# Shaping a nanobody against ribosomal protein bS20

The target is bS20, a bacterial protein of the small ribosomal subunit.

Target sequence: MAAEAPKKKKLIKGRHASAIKRAKQAEVRSIRNRHVMSTMRNAVKSVRNAIGSKDKAAAQKALKQAVPVIDKTVSKGVIPKVRASRMVSRLTVAVASL

The site is a mostly helical surface where arginines, including R48, R83, R86 and R90, sit among nonpolar residues such as M40, V44, I51, M87, L91 and A94.

The binder is a nanobody, numbered sequentially rather than by an antibody scheme.

Starting design: QVQLQESGGGLVQAGGSLKLSCTASGLTSSIFGMGWFRQIARKKREFVASIDIDFDSTNYLDSVKGRFIISRDDAKNTLYLQMNSLKPEDTAVYYCAARTIRPVGGRARAYDYWGQGTQVTVSS

In silico complex, binder last:
């Protein structure tokens, strides 16, 4: 017997399978959170763009559409409510200044 | 309609630290981004760091990553730049800048308002 490959234990295989499951679940959650965040950022960007064009009616409409998206982001636990409230407040003031 | 005032510059030994401050006043609700730029002698003004006011997402010049930390205090309308492990190459005038919402045709990442600058000198 010149050389032998090491044997794997069943217990090591079992723990490895559980770690793979946890890693996959973390990946799925991370992808969902990035998508939810991206959707919110796009909604906020639309408000910022409408403000930039100085079209108050378009900015008011964009803001009205963005608020539920920001609220959904809070509901999904992606951002804190305090951050969402600050964000909405700042956008509202910017639209009102048009 | 936005005014920016830097402070915290000075002379420091290599390896030392400084914390720059920038206080914003005026129509600060219109600011959606802030950043730090620097001008090293005989070179163009160089981007150092930026932060989005609403998302707090940050960007850094590669040569300062891990040494410089941008942050802000919303209640005080103040932007900070913590500069650690300073090198003589960091010697420059540091400028605070802010970007606001622009008309169609403006660029979102263009900076509209600038401070007067604060000198940072790092000696060996």
């Amino acid at each position: 017997m010149a050389a032998e490959a090491p044997k794997k234990k069943k217990l090591i295989k079992g723990r490895h399978a559980s770690a793979i499951k946890r890693a996959k679940q973390a990946e799925v959650r991370s992808i969902r959170n990035r998508h939810v965040m991206s959707t919110m950022r796009n909604a906020v960007k639309s408000v910022r763009n409408a403000i930039g064009s100085k079209d108050k009616a378009a900015a008011q409409k964009a803001l009205k559409q963005a608020v539920p998206v920001i609220d959904k982001t809070v509901s999904k636990g992606v951002i804190p409510k305090v951050r969402a409230s600050r964000m909405v407040s700042r956008l509202t003031v910017a639209v009102a200044s048009l | 309609q936005v005014q920016l005032q830097e402070s915290g510059g000075g002379l420091v030994q290599a390896g030392g630290s400084l914390k720059l401050s920038c206080t914003a006043s005026g129509l600060t609700s219109s600011i959606f981004g802030m950043g730090w730029f620097r001008q090293i002698a005989r070179k163009k003004r160089e981007f150092v760091a930026s932060i989005d006011i609403d998302f707090d997402s940050t960007n850094y010049l590669d040569s300062v990553k891990g040494r410089f930390i941008i942050s802000r205090d919303d209640a005080k309308n103040t932007l900070y730049l913590q500069m650690n492990s300073l090198k003589p190459e960091d010697t420059a005038v540091y400028y605070c800048a802010a970007r606001t919402i622009r008309p169609v045709g403006g660029r979102a990442r263009a900076y509209d308002y600038w401070g007067q600058g604060t000198q940072v000198t790092v000696s060996s």

Every structure here is computed, and every statement about binding comes from a prediction for the interface, not a measurement. Each round edits the template, meaning the best design so far, and is compared with it. Edits always refer to the nanobody.

## 1. I31Y/I101V

Problem: What happens with a larger residue in CDR1 and a smaller one in CDR3, as in I31Y/I101V?

Solution: Predicted binding is greatly reduced. In the template, I31 makes a backbone hydrogen bond with target R90, and I101 rests against target I51. The variant has no reliable pose, so we cannot tell whether added bulk or lost reach matters more. The starting design stays.

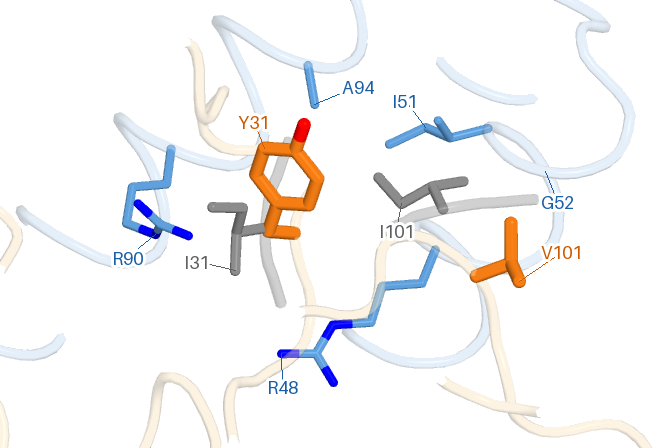
I31Y/I101V overlaid near target R48, I51 and R90, with old side chains gray, new ones orange and target residues blue. In every panel, a dashed line is a polar contact in that particular model; a bond that most other predictions lack is treated as absent in the text.

## 2. F32Y/F55Y

Problem: What does F32Y/F55Y do by adding a hydroxyl to rings in CDR1 and CDR2?

Solution: The predicted effect is strongly negative. Binder F32 lies against target R48 and L91, while F55 covers target M40, R41, V44 and M87. Burying a hydroxyl without a partner could be costly, but the variant cannot be placed with confidence, and neither edit is isolated.

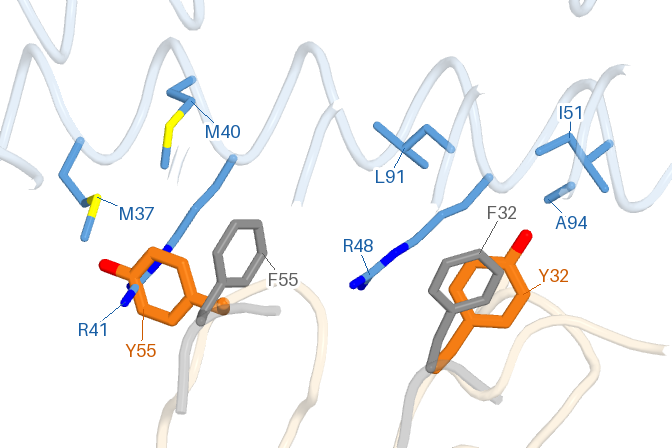
F32Y/F55Y overlaid near target M40, R41, R48 and L91.

## 3. I31Y/F32E

Problem: How does I31Y/F32E fare, placing tyrosine and an acid side by side in CDR1?

Solution: It is expected to be a weaker binder, and its pose is uncertain. Glutamate might seem a natural partner for target R48, but it removes the ring that lay against R48 and L91. The tyrosine, at the position bonded to target R90, may contribute too.

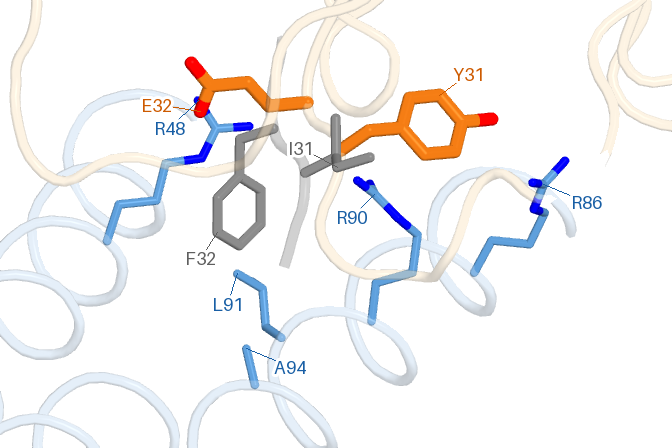
I31Y/F32E with target R48, R86, R90 and L91.

## 4. I53V/I101L

Problem: What comes of I53V/I101L, which trims a CDR2 side chain and moves a branch point in CDR3?

Solution: Predicted binding is improved, and this becomes the template. The pose shifts: V53 gives up the contact I53 had with target R90, while L101 trades target I51 for R90, L91 and A94. Binder S29 also gains a backbone hydrogen bond with R90. Leucine's shape may suit this patch better, though the edits share the credit.

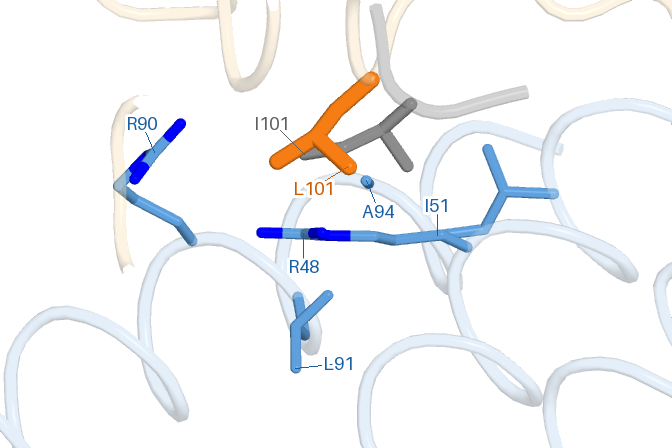
I101L overlaid near target I51, R90, L91 and A94.

## 5. G106S/R107K

Problem: How does CDR3 respond to the conservative pair G106S/R107K?

Solution: The pair is expected to hurt. G106 grazes target G52, S53 and K54, and R107 shares a backbone-to-backbone hydrogen bond with G52. Neither replacement keeps a steady contact. Since that bond needs no particular side chain, a change in loop shape is a plausible cause.

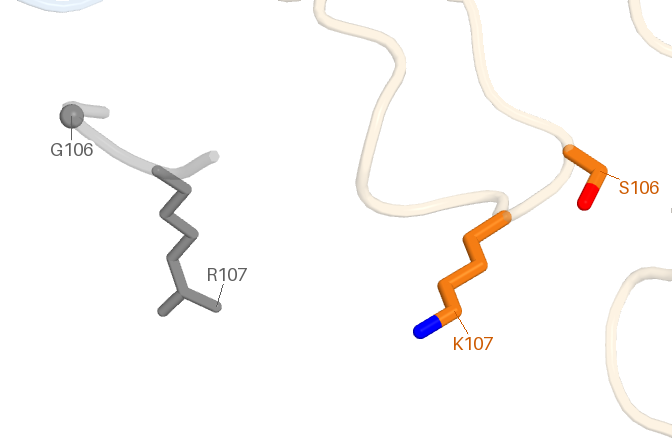
G106S/R107K, with no target residue near enough to draw.

## 6. F32K

Problem: What follows when F32K puts a flexible, charged chain in CDR1?

Solution: Predicted binding is much weaker, and no dependable pose emerges. This single edit removes the ring lying against target R48 and brings a positive charge toward an arginine-rich surface. Lost packing and repulsion are both likely costs.

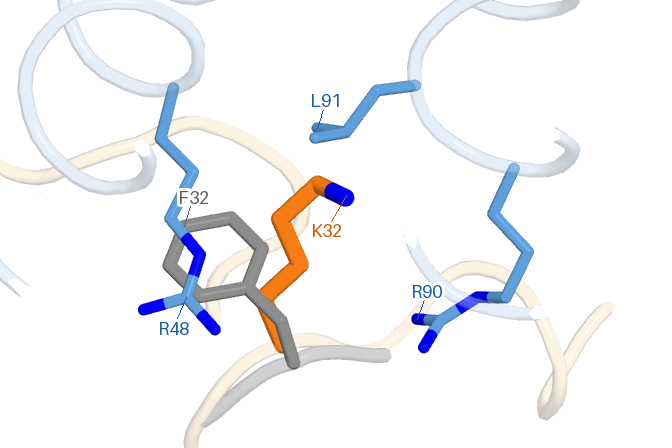
F32K overlaid near target R48, R90 and L91.

## 7. D54A/L101F

Problem: What is the effect of D54A/L101F, with alanine in CDR2 and a ring in CDR3?

Solution: The predicted effect is negative and large. Binder D54 forms salt bridges with target R48 and R90, plus a backbone hydrogen bond with R83. Alanine cannot pair with those charges, and phenylalanine may crowd the patch at target R90, L91 and A94. Without a trustworthy pose, both remain guesses.

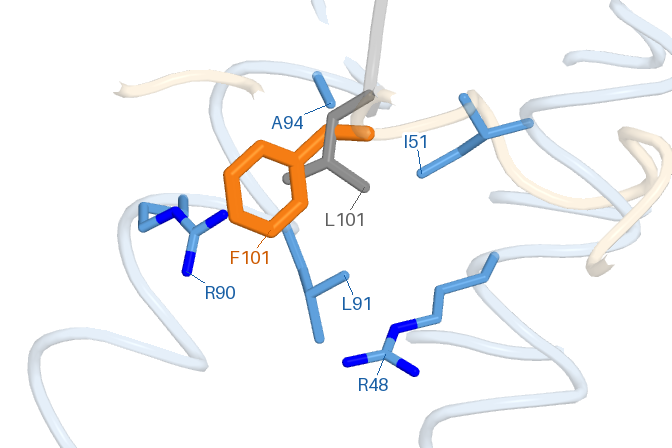
L101F overlaid near target R90, L91 and A94.

## 8. S30N

Problem: What does S30N do by swapping small polar residues in CDR1?

Solution: Predicted binding is reduced. S30 only brushes target R90, and N30 only brushes target A94. Such faint contacts do not explain the loss.

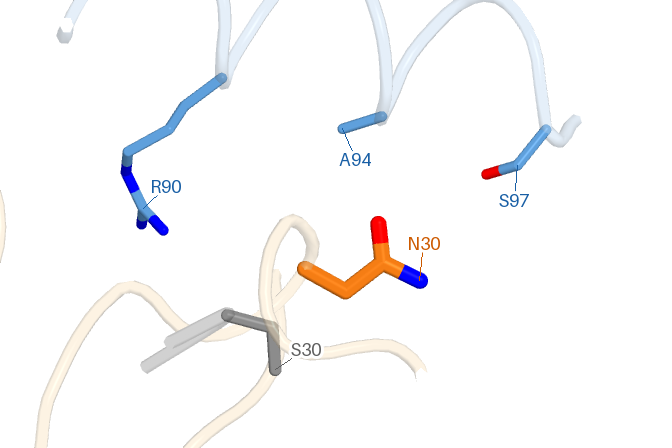
S30N with target R90, A94 and S97.

## 9. G33L

Problem: What happens when G33L gives a CDR1 glycine a side chain?

Solution: The edit is expected to help, and it joins the template. Neither glycine nor leucine touches the target consistently, so contacts offer no explanation. Leucine may steady the loop next to binder F32 or fill space within the nanobody.

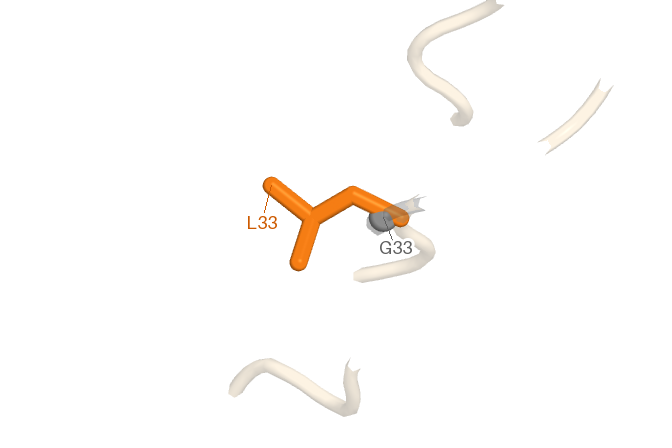
G33L, with no target residue within drawing range.

## 10. F32I

Problem: How does F32I fare, keeping this CDR1 position nonpolar but removing its ring?

Solution: The variant is expected to be a far weaker binder. I32 still meets target R48, but binder D54 loses its backbone hydrogen bond with target R83, while framework D74 gains a salt bridge with target R86. Being nonpolar seems insufficient here: a flat ring may support the arginine better than a branched chain.

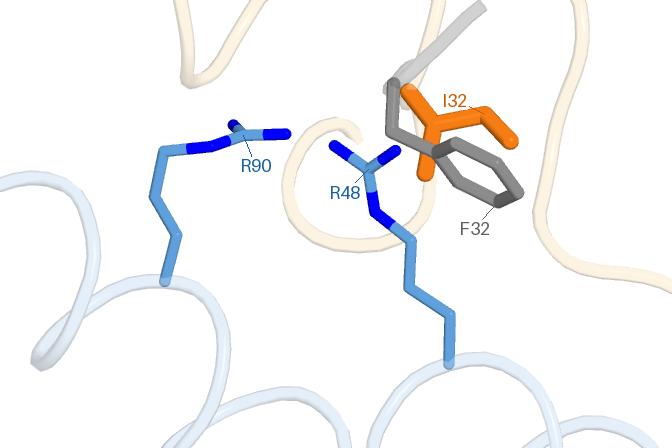
F32I with target R48 and R90.

## 11. F32H/V104A

Problem: What about F32H/V104A, a smaller, polar ring in CDR1 with a shorter residue in CDR3?

Solution: The predicted effect is negative. H32 stays against target R48, while A104 loses valine's faint contact with target K54. Binder L101 moves from target R90 to R48, S29 loses its bond with R90, and D74 pairs with target R86. The loosened hold on R90 may matter, whichever edit causes it.

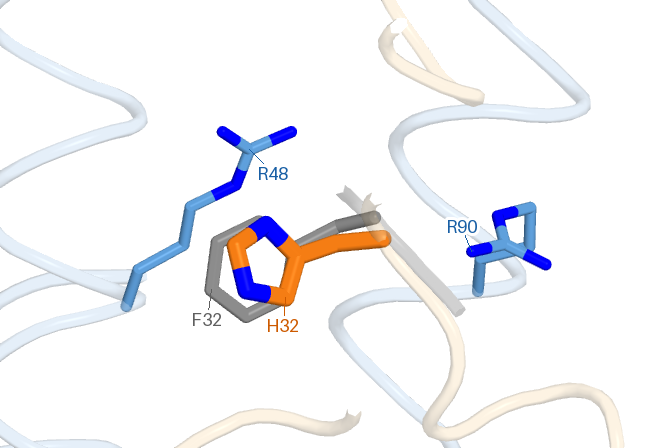
F32H with target R48 and R90.

## 12. D54V/F55L

Problem: What results when D54V/F55L puts two aliphatic residues in CDR2?

Solution: Predicted binding is sharply reduced. The pose moves, and V54 touches target R48, M87 and L91 without aspartate's salt bridges. L55 keeps target R41, V44 and M87 but misses M40. Binder S29 and L101 lose their contacts with target R90, which now lies near the like charge of framework R72. Nonpolar contact apparently cannot make up for these losses.

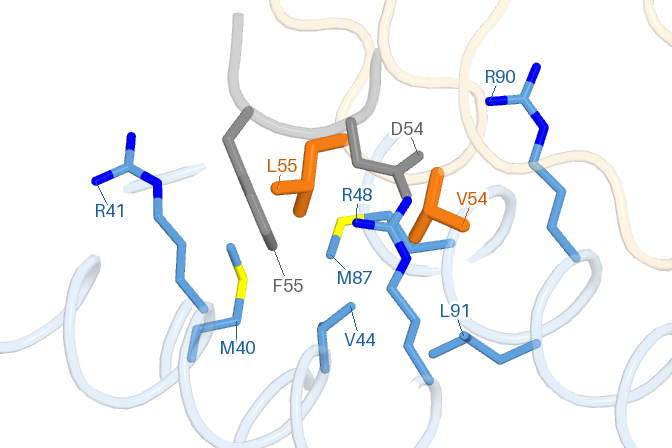
D54V/F55L with target M40, V44, R48, M87 and R90.

## 13. L33Q/L101I

Problem: How does L33Q/L101I fare, with a polar residue in CDR1 and isoleucine back in CDR3?

Solution: The pair is expected to hurt considerably. Q33, like leucine, makes no steady target contact. I101 keeps target A94 but exchanges R90 and L91 for I51. Target R86 gains a salt bridge with binder D74, along with an unfavorable neighbor in R72. Each edit removes a leucine from an earlier gain, and either could be responsible.

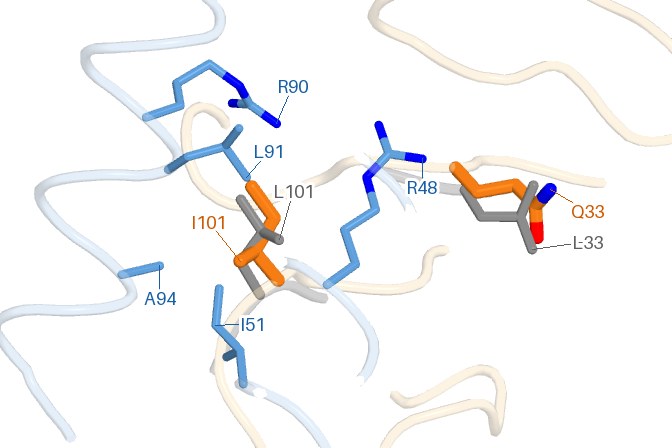
L33Q/L101I with target I51, R90, L91 and A94.

## 14. L101I/P103T

Problem: What changes with L101I/P103T, both in CDR3?

Solution: Predicted binding is weaker. I101 again leaves target R90 and L91, touching R48, I51 and A94, and binder R72 and D74 again approach target R86. T103 loses proline's contact with target K54 and may loosen the loop. The repeated pattern suggests a preference for leucine at 101, although no round tests it alone.

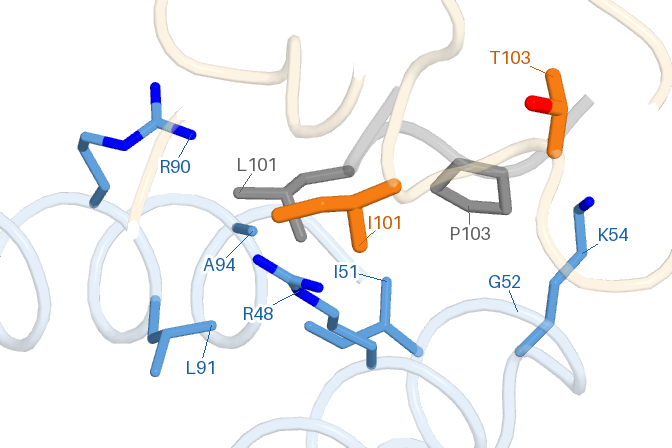
L101I/P103T with target R48, I51, K54 and A94.

## 15. D54I/F55M

Problem: What does D54I/F55M do, with a branched chain and a flexible one in CDR2?

Solution: This is expected to be a weaker binder. In a shifted pose, I54 touches target R48, R90 and L91 and makes a backbone hydrogen bond with R90, but no salt bridge. M55 gains a backbone bond with target R83 yet misses M40. Binder S29, I31 and L101 all release R90, and framework D74 pairs with it instead, seemingly a poor exchange.

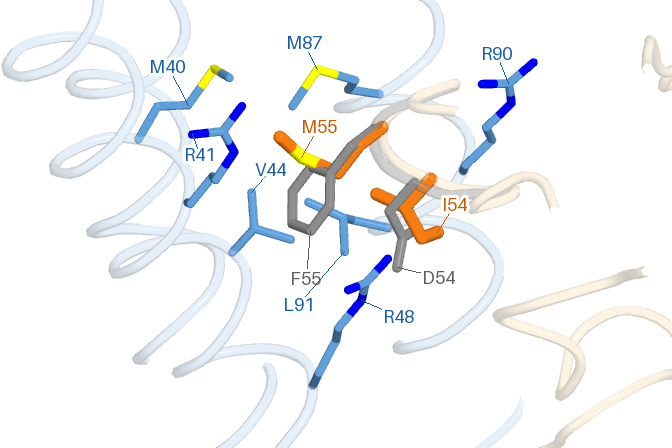
D54I/F55M overlaid near target M40, R48, M87 and R90.

## 16. F32E/D54E

Problem: How does the basic site receive glutamates in CDR1 and CDR2, through F32E/D54E?

Solution: Predicted binding is far weaker, with no convincing pose. The ring against target R48 is gone, and the acid that bridged R48 and R90 is longer. Extra negative charge does not appear to be enough. Because removing the ring is costly by itself, glutamate at 54 cannot be judged separately.

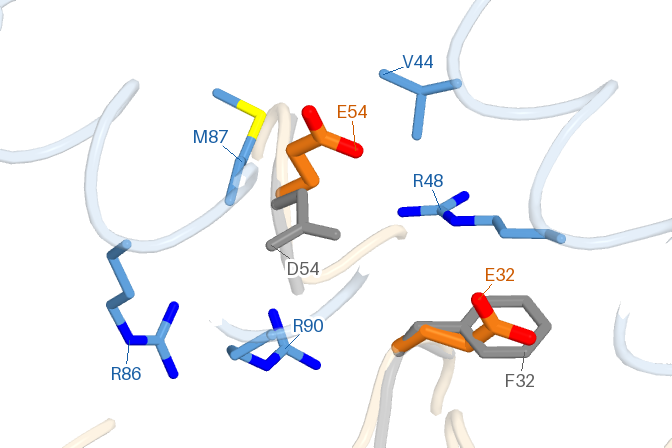
F32E/D54E overlaid near target R48, R86, M87 and R90.

## 17. F32Y/G105S

Problem: What happens when F32Y/G105S adds a hydroxyl in both CDR1 and CDR3?

Solution: The predicted effect is positive, giving a new template. Y32 keeps a ring against target R48. S105 loses glycine's light touch on target K54, but binder V104 gains a backbone hydrogen bond with K54, and A108 settles against target N49. Serine may favor a useful loop shape, though neither edit is isolated. Tyrosine is tolerated at 32 here, which casts suspicion on F55Y in round 2, albeit on a different template.

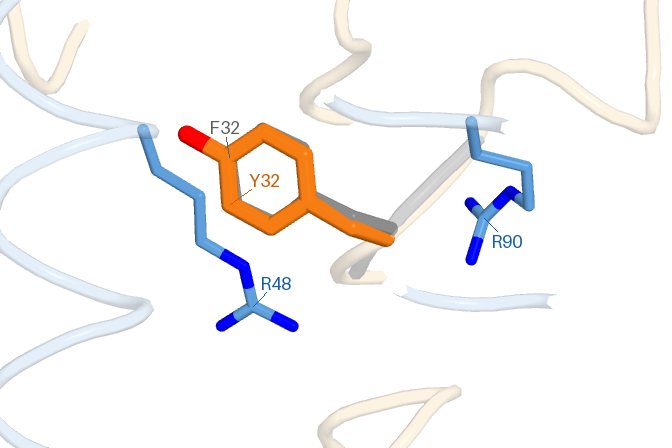
F32Y with target R48 and R90.

## 18. V53L/R102N

Problem: What follows from V53L/R102N, which enlarges a CDR2 residue and removes a CDR3 charge?

Solution: Predicted binding is essentially unchanged, so the template stays. Position 53 has no steady target contact with either side chain, and N102 gives up only arginine's glancing contact with target S97. Both positions appear peripheral.

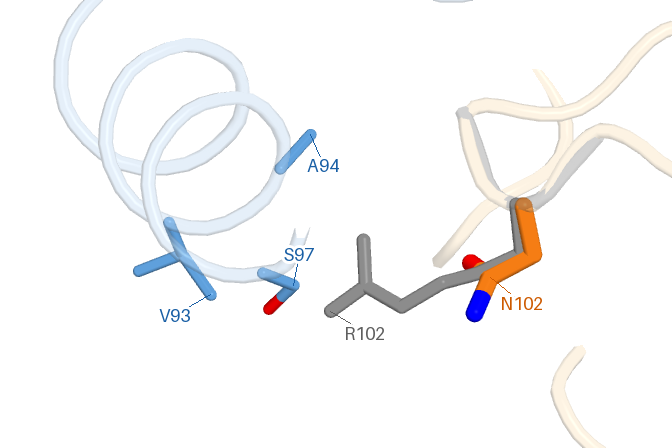
R102N with target V93, A94 and S97.

## What the target wants

The best design comes from round 17 and carries F32Y/G33L/I53V/I101L/G105S. Its predicted binding is much stronger than that of the starting design, with moderate confidence in the modelled interface.

Final design: QVQLQESGGGLVQAGGSLKLSCTASGLTSSIYLMGWFRQIARKKREFVASIDVDFDSTNYLDSVKGRFIISRDDAKNTLYLQMNSLKPEDTAVYYCAARTLRPVSGRARAYDYWGQGTQVTVSS

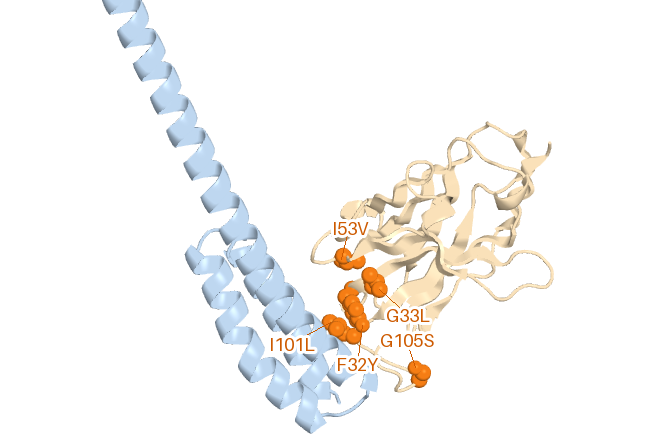
The whole final complex, with the target pale blue, the binder pale orange and side chains that differ from the start as orange spheres.

The predictions favor a binder that meets the target's arginines with both acids and packing. Binder D52 pairs with target R48, and D54 with R48, R86 and R90. Position 32 is best served by phenylalanine or tyrosine against R48, while S29 and I31 hold R90 through backbone hydrogen bonds.

The nonpolar patches favor phenylalanine at binder position 55, over target M40, R41, V44 and M87, and leucine at 101, against R90 and A94. These preferences, like that for D54, rest on paired edits. Further along CDR3, P103, V104 and A108 engage the target stretch from N49 to K54. Leucine is favored over glycine at 33, despite making no steady contact.

The predictions argue against lysine or isoleucine at 32, asparagine at 30, and trading the D54 and F55 pair for aliphatic residues. They also discourage adding acid at the expense of the ring at 32: on this basic surface, shape appears to matter alongside charge.